The starting design is a 67-residue helical minibinder, modelled against a mostly loop-built surface of O-acetyl-ADP-ribose deacetylase (regulator of RNase III).

Target sequence: MVDVTVTPEPVTELPDNTIFVFGSNKAGFHGGGAARYAHQHFGAEWGVGDGATGRCYAIDTMSGWEEMRAAVERFLAYAAEHPDLTFWVSRLGTGIAGYPVTEVASLFTHHGDNVVLPASFQTH

Starting binder sequence: SSEELIKAVLKAMKANDPERIDKLFDGASRQQLEDMAAFAKREVKKNPKNQDLLALAQISMERLAEQ

Backbone model:
Amino acid sequence: MVDVTVTPEPVTELPDNTIFVFGSNKAGFHGGGAARYAHQHFGAEWGVGDGATGRCYAIDTMSGWEEMRAAVERFLAYAAEHPDLTFWVSRLGTGIAGYPVTEVASLFTHHGDNVVLPASFQTH
Amino acid sequence: SSEELIKAVLKAMKANDPERIDKLFDGASRQQLEDMAAFAKREVKKNPKNQDLLALAQISMERLAEQ
């Protein structure tokens, strides 16, 4: 059994009952970055840019801050409803979407025990 | 040319053809990725809610960063 306190960087394998949470565009065109890896290896579906998809959960990071905040709120509610799953959150929103790490990390301040964050979202 | 590649990618996005999009990006040179990222950033400023252009910008810059 792997005891993980931070999301690995990069994520190349998923343990049983583990969901990869990645940053997407709204259209679900997973043609690069973490989204492409998720599509190729974890069953993320082309055309799905928000919500559960394969062994993944997509969060639209490209439609503006308010849309992203709402998408993260939906994710956290979804994760709370699935306590049997573990959710590995990537550094979504801080790459091409360009939001400061501290702003993105603030969206995840109140999360359940089954949500695992990358190290950069946990630093003080 | 970079212009021909950009047109082909946009056409493939309109057709919702993931294999073609992937092949087009795989075949792009570094310079073509740079030109495509620059084009996409300019077009997103004009059309900030166009989902194909947002996706073009994101993918182009992601692929370029992976070079």
């Amino acid at each position: 059994m792997v005891d993980v306190t931070v999301t690995p960087e990069p994520v190349t394998e998923l343990p049983d009952n583990t969901i990869f949470v990645f940053g997407s565009n709204k259209a679900g065109f997973h043609g690069g970055g973490a989204a492409r890896y998720a599509h190729q290896h974890f069953g993320a579906e082309w055309g799905v840019g928000d919500g559960a998809t394969g062994r993944c959960y997509a969060i639209d990071t490209m439609s503006g801050w308010e849309e992203m905040r709402a998408a993260v709120e939906r994710f956290l509610a979804y994760a709370a409803e699935h306590p049997d799953l573990t959710f590995w959150v990537s550094r979504l929103g801080t790459g091409i979407a360009g939001y400061p790490v501290t702003e993105v990390a603030s969206l995840f301040t109140h999360h359940g025990d089954n949500v695992v964050l990358p190290a950069s979202f946990q630093t003080h | 040319s970079s212009e021909e590649l950009i047109k082909a990618v946009l056409k493939a996005m309109k057709a919702n053809d993931p294999e073609r999009i992937d092949k087009l990006f795989d075949g792009a040179s570094r310079q073509q990725l740079e030109d495509m990222a620059a084009f996409a950033k300019r077009e997103v400023k004009k059309n900030p809610k166009n989902q194909d252009l947002l996706a073009l910008a994101q993918i182009s810059m992601e692929r370029l960063a992976e070079q």

Helix 4 of the binder supplies most of the interface, lying along the target's loop from N25 to G33 and reaching target M62 and I96. Helix 2 meets target R36 and W46, while helix 1 touches target F29. All structures here, and all gains and losses in binding, are computed estimates rather than measurements. Each trial modifies the best design so far, called the template.

Trial 1 makes the replacement M13N in helix 1, where methionine rests against target F29. If tested, the variant is expected to fall behind the template. Asparagine still meets F29, but its short, polar side chain is probably a poorer partner for an aromatic ring.

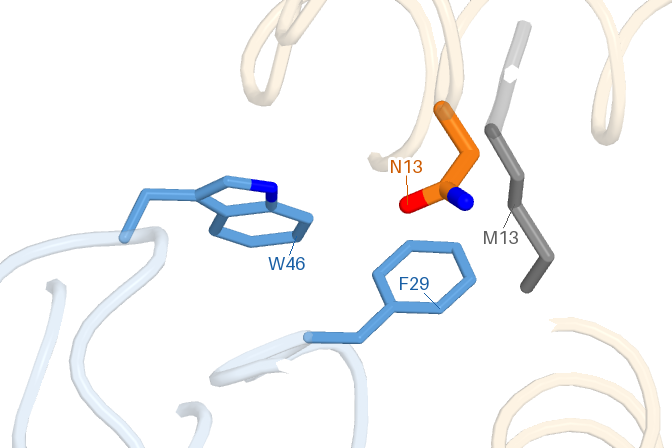
M13N beside target F29 and W46, with the old side chain gray, the new one orange and target residues blue. Only one of the repeated predictions is pictured each time, with dashes for its possible hydrogen bonds; the text goes by what most predictions agree on, which may be fewer bonds.

Trial 2 introduces L54F in helix 4, at a leucine that only grazes target M62. The predicted effect is a reduction in binding. Phenylalanine makes equally marginal contact, so the ring may add bulk without useful packing.

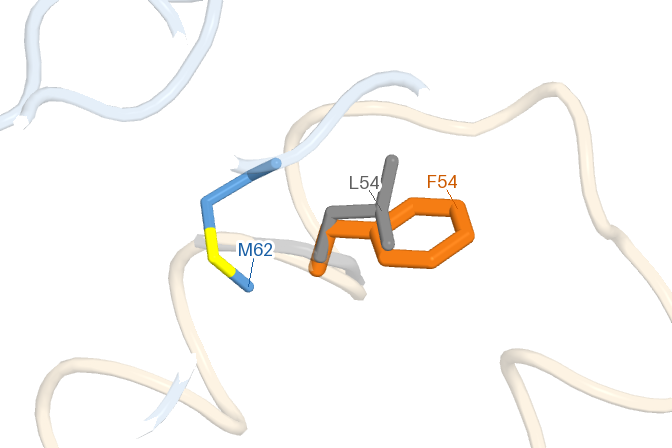
L54F beside target M62.

Trial 3 tests A55S, at an alanine lying against target N25 and F29. In the model, this appears to compromise binding. Serine keeps the F29 contact but loses N25, suggesting that a hydroxyl fits this close-packed spot poorly.

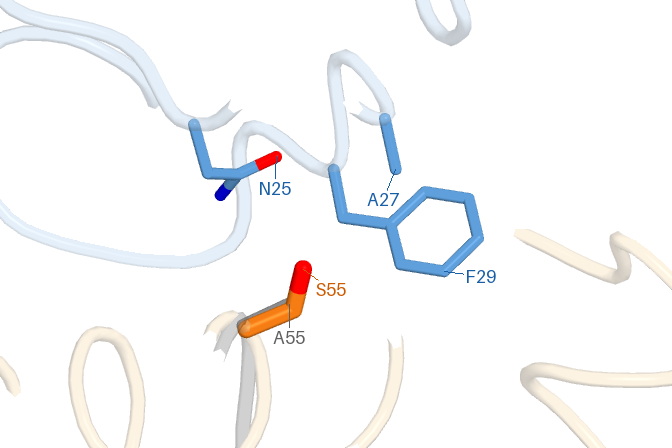
A55S with target N25, A27 and F29.

Trial 4 combines Q58F and R63S in helix 4. The glutamine hydrogen-bonds to the side chain and backbone of target N25 and contacts target M62 and I96; the arginine bonds to the backbone of target G31 and lies against target R36. With both replacements, we expect much looser binding. The binder cannot be placed reliably, so its new contacts are unknown. Lost hydrogen bonding is a plausible cause, but neither replacement is isolated.

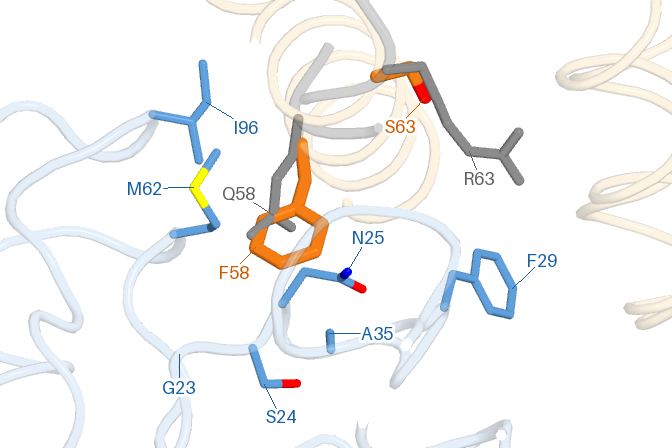
Q58F and R63S with target residues including N25, M62 and I96.

Trial 5 alters the binder by E62P, where glutamate lies over target G32 and G33. Its modelled grip is thereby loosened. Proline keeps those contacts and adds target I96, but despite some gains elsewhere, binder D26 loses its salt bridge to target R36 and binder E66 its hydrogen bond to target G33. Proline may distort helix 4 and shift the interface.

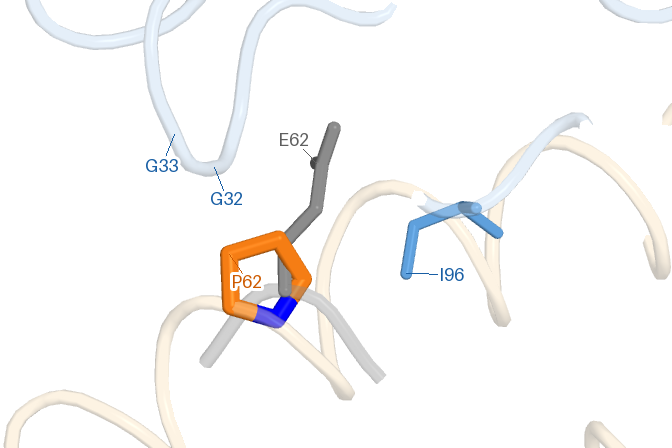
E62P with target G32, G33 and I96.

Trial 6 applies M13K to the methionine against target F29. In a test, this variant is predicted to finish far behind the template. Lysine still touches F29, and binder I21 now does too. As with asparagine, the likely cost is polarity in a hydrophobic contact, here with a full charge.

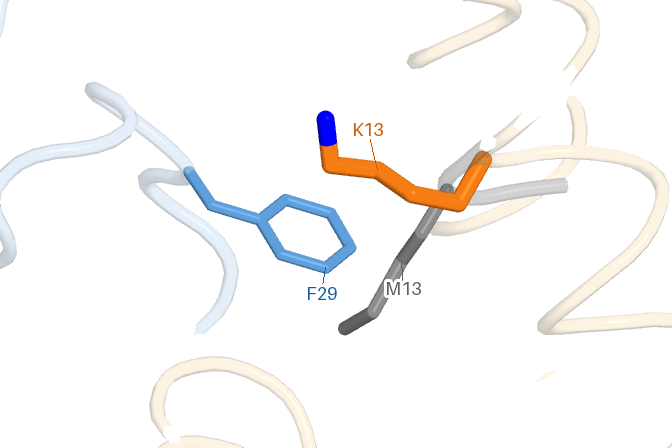
M13K beside target F29.

Trial 7 pairs D26S, at the salt bridge to target R36, with A55R, at the alanine against target N25 and F29. The computed effect is a large reduction in binding. Serine scarcely reaches R36. Arginine adds target A27, and binder N16 and I21 gain F29, but binder I59 loses that ring and binder Q51 loses target K26. The missing bridge and crowding at position 55 could both contribute.

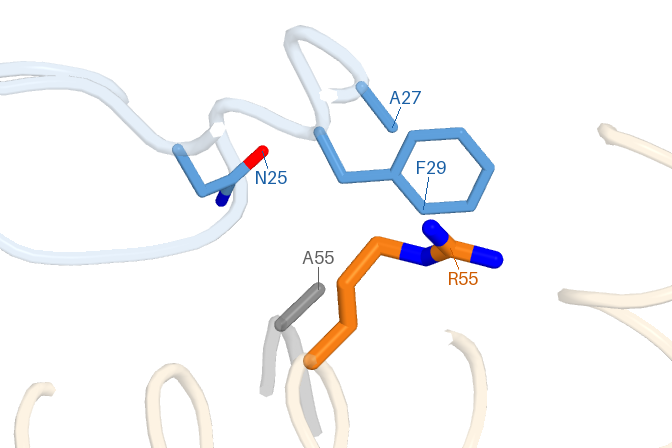
A55R with target N25, A27 and F29.

Trial 8 combines I59Y and R63I. The original isoleucine sits against target F29 and G31, and the arginine engages target G31 and R36. By prediction, the pair severely compromises binding. No dependable binding arrangement emerges. Tyrosine may be too large, and isoleucine cannot supply arginine's hydrogen bond, but these effects cannot be separated.

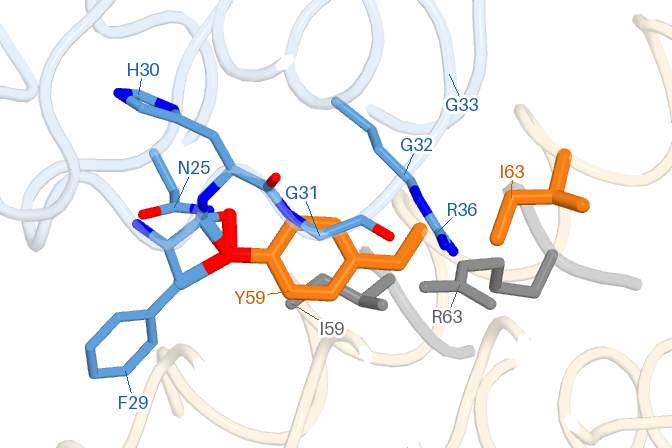
I59Y and R63I with target residues including F29, G31 and R36.

Trial 9 joins L54F, at the edge of target M62, with Q58N, at the glutamine contacting target N25, M62 and I96. Introducing both is expected to give looser binding. Asparagine still bonds to N25 but loses the backbone bond and I96, and binder A55 parts from N25. Phenylalanine again only brushes M62. The shorter amide may lack reach, although L54F alone is already unfavorable.

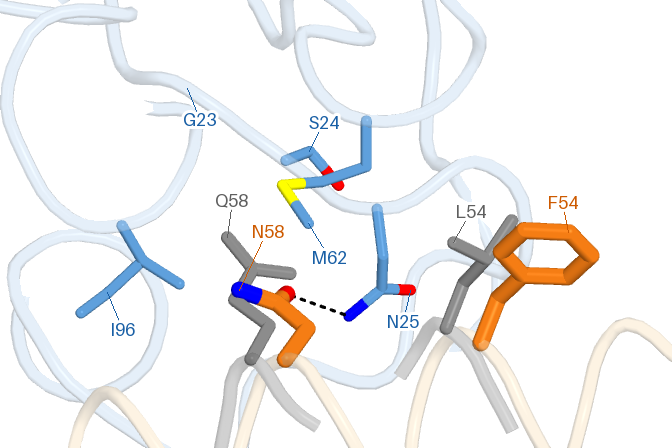
Q58N and L54F with target residues including N25, M62 and I96.

Trial 10 changes helix 2 by P18K, where proline rests on target W46. The binder's predicted grip is tightened. Lysine keeps W46 and reaches target H39, while binder L54 settles against target M62. The added packing may outweigh the accompanying loss of the salt bridge between binder D22 and target R36. P18K enters the template.

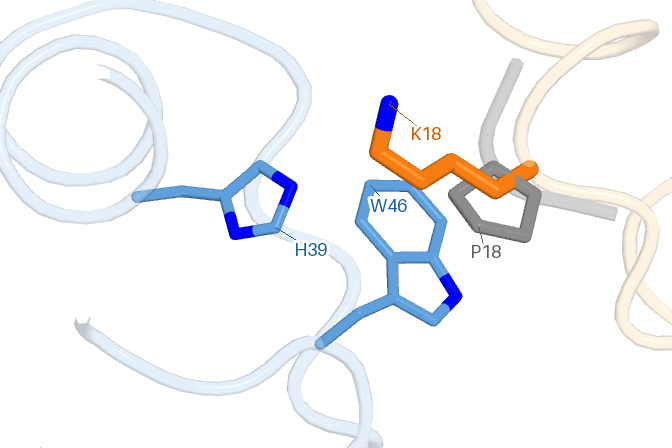
P18K with target H39 and W46.

Trial 11 makes M13E at the methionine touching target F29. If tested, it is expected to trail the new template. Glutamate keeps the contact, and binder N16 also meets F29. Neutral polar, positive and negative replacements all fare worse here, which points to a need for hydrophobicity.

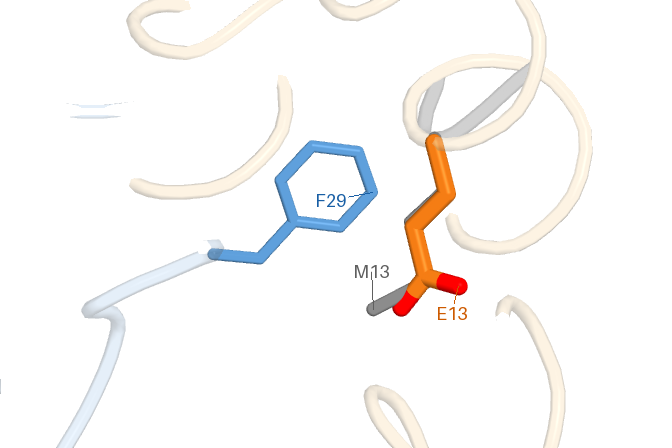
M13E beside target F29.

Trial 12 introduces D26Y at the aspartate paired with target R36. The effect on modelled binding is a large reduction. Tyrosine finds no lasting contact with the target, so the likely cause is a salt bridge lost without compensation.

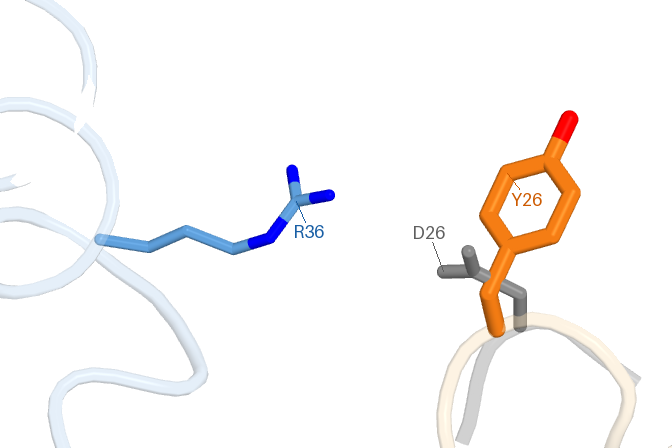
D26Y beside target R36.

Trial 13 combines K49R, at a loop lysine that brushes target S63, with E62K, at a glutamate now contacting target G32, G33 and I96. In the computation, the pair appears to compromise binding greatly. Arginine makes no stable contact, and binder positions 58 and 62 both lose I96. Charge reversal beside the target's glycines may be responsible, although it is not tested alone.

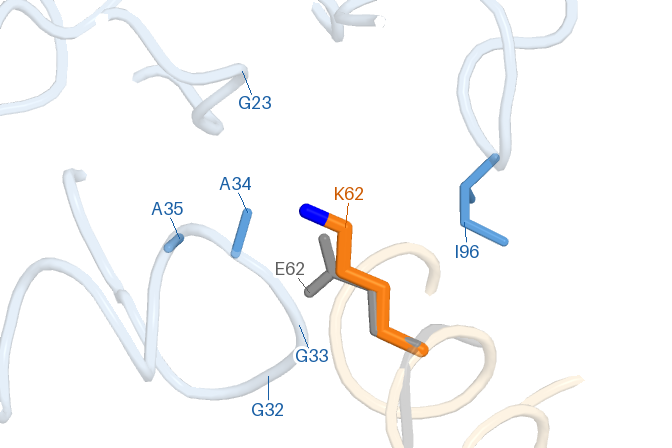
E62K with target residues including G32, G33 and I96.

Trial 14 pairs D26Y, at the bridge to target R36, with E66L, at a glutamate hydrogen-bonded to the backbone of target G33. With both in place, we expect far looser binding. Neither new side chain holds a contact with the target. Because D26Y alone causes a large predicted loss, the cost of E66L remains unclear.

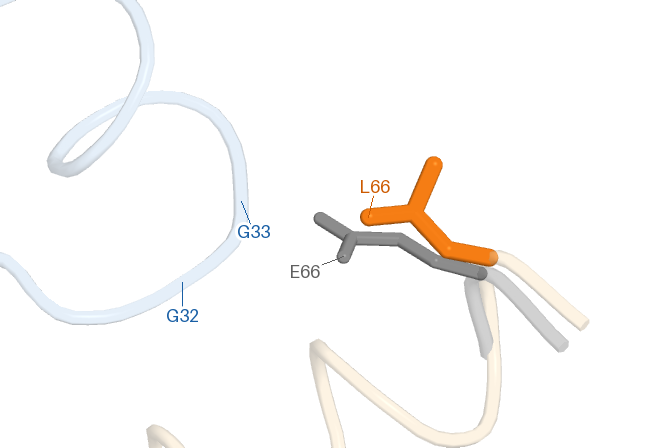
E66L with target G32 and G33.

Trial 15 alters helix 2 by I21V, where isoleucine leans on target W46. The computed grip is loosened. Valine still touches W46 and binder D22 regains its bridge to target R36, but binder L54 loses its packing with target M62. The smaller side chain may fill the space beside the tryptophan less well.

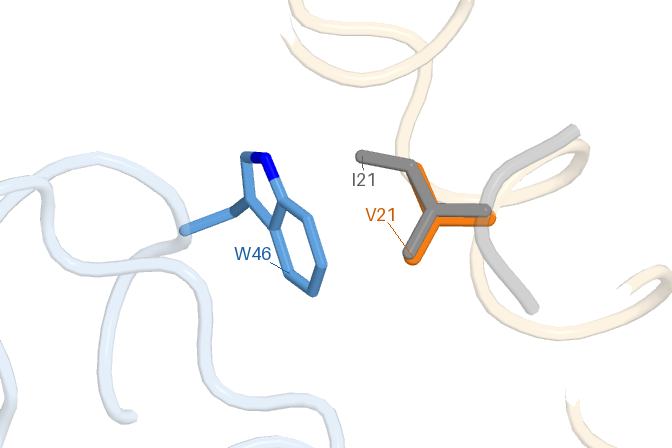
I21V beside target W46.

Trial 16 combines K49V, at the lysine skimming target S63, with R63N, at the arginine contacting target G31 and R36. The variant is predicted to come out behind the template. Valine has no persistent target contact. Asparagine keeps the G31 backbone bond but leaves R36, removing both a like-charge approach and packing. That packing may be worth the repulsion, though K49V could also explain the result.

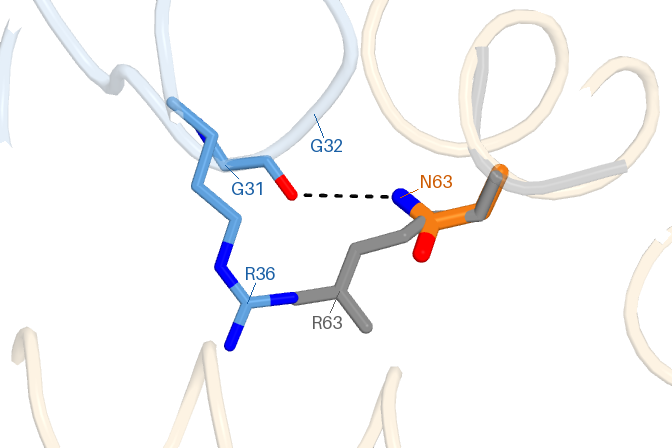
R63N with target G31, G32 and R36.

Trial 17 makes Q51K in helix 4, where glutamine lies against target K26. The predicted effect is an improvement in binding. Lysine contacts target A27 instead, binder N16 gains target F29, and binder Q58 loses target I96. These shifts do not clearly explain the gain. Q51K joins P18K in the template.

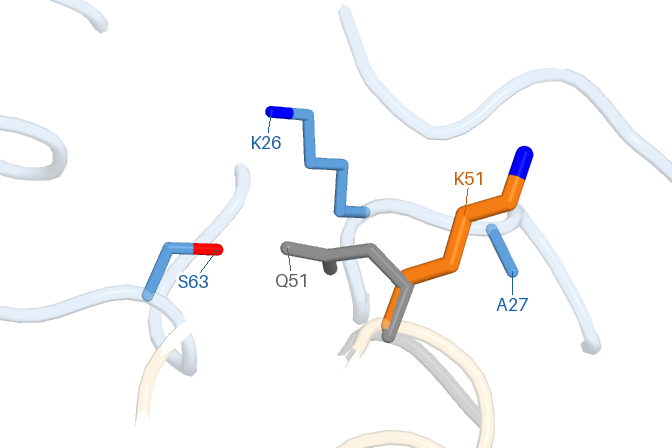
Q51K with target K26, A27 and S63.

Trial 18 combines D22L and D52Y, at aspartates in only glancing contact with target G31 and F29, respectively. In the model, the pair appears to boost binding. Leucine meets target W46 and tyrosine lies against F29. Binder K18 also gains a hydrogen bond to target H39, binder I21 reaches F29, and binder K51 touches target K26. Better coverage of the aromatic rings probably helps, though neither replacement can be credited alone. Both are kept.

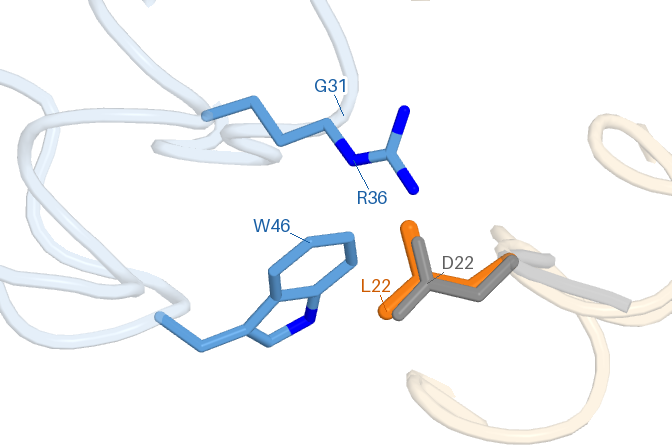
D22L with target G31, R36 and W46.

The best design overall carries P18K, D22L, Q51K and D52Y. It is predicted to bind far better than the starting design, and its interface is modelled with confidence.

Final binder sequence: SSEELIKAVLKAMKANDKERILKLFDGASRQQLEDMAAFAKREVKKNPKNKYLLALAQISMERLAEQ

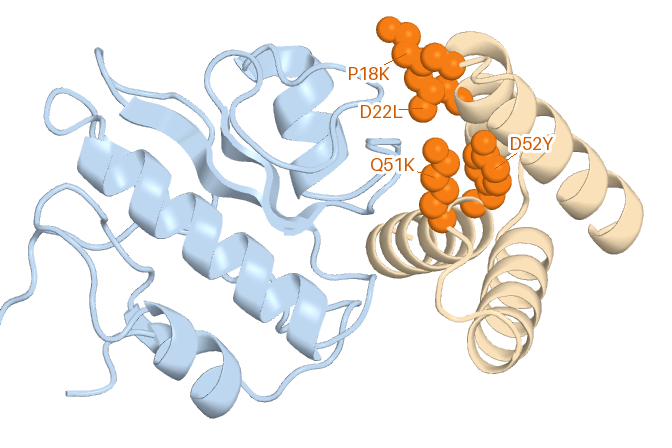
The final complex, with the target pale blue, the binder pale orange and side chains that differ from the start as orange spheres.

The predictions favor a binder that covers target F29 and W46 with nonpolar surface. Around F29, this means hydrophobic M13 and I59, small A55 and aromatic Y52 on the binder. Around W46, it means I21 rather than valine, together with L22 and a long K18 that also reaches target H39. The evidence for L22 and Y52 applies only to the pair. Lysine is also preferred to glutamine at binder position 51, beside target K26 and A27.

The favored polar contacts are an acidic side chain at binder position 26, paired with target R36, and hydrogen bonds from binder Q58, R63 and E66 to the target's backbone, with binder E62 lying over target G32 and G33. Support is most direct for D26, since Q58, R63 and E66 change only in combinations. The predictions argue against removing that salt bridge, placing polar side chains at binder positions 13 or 55, and putting phenylalanine at 54 or proline at 62. With less certainty, they also disfavor aromatic bulk at 58 or 59 and a positive charge at 62.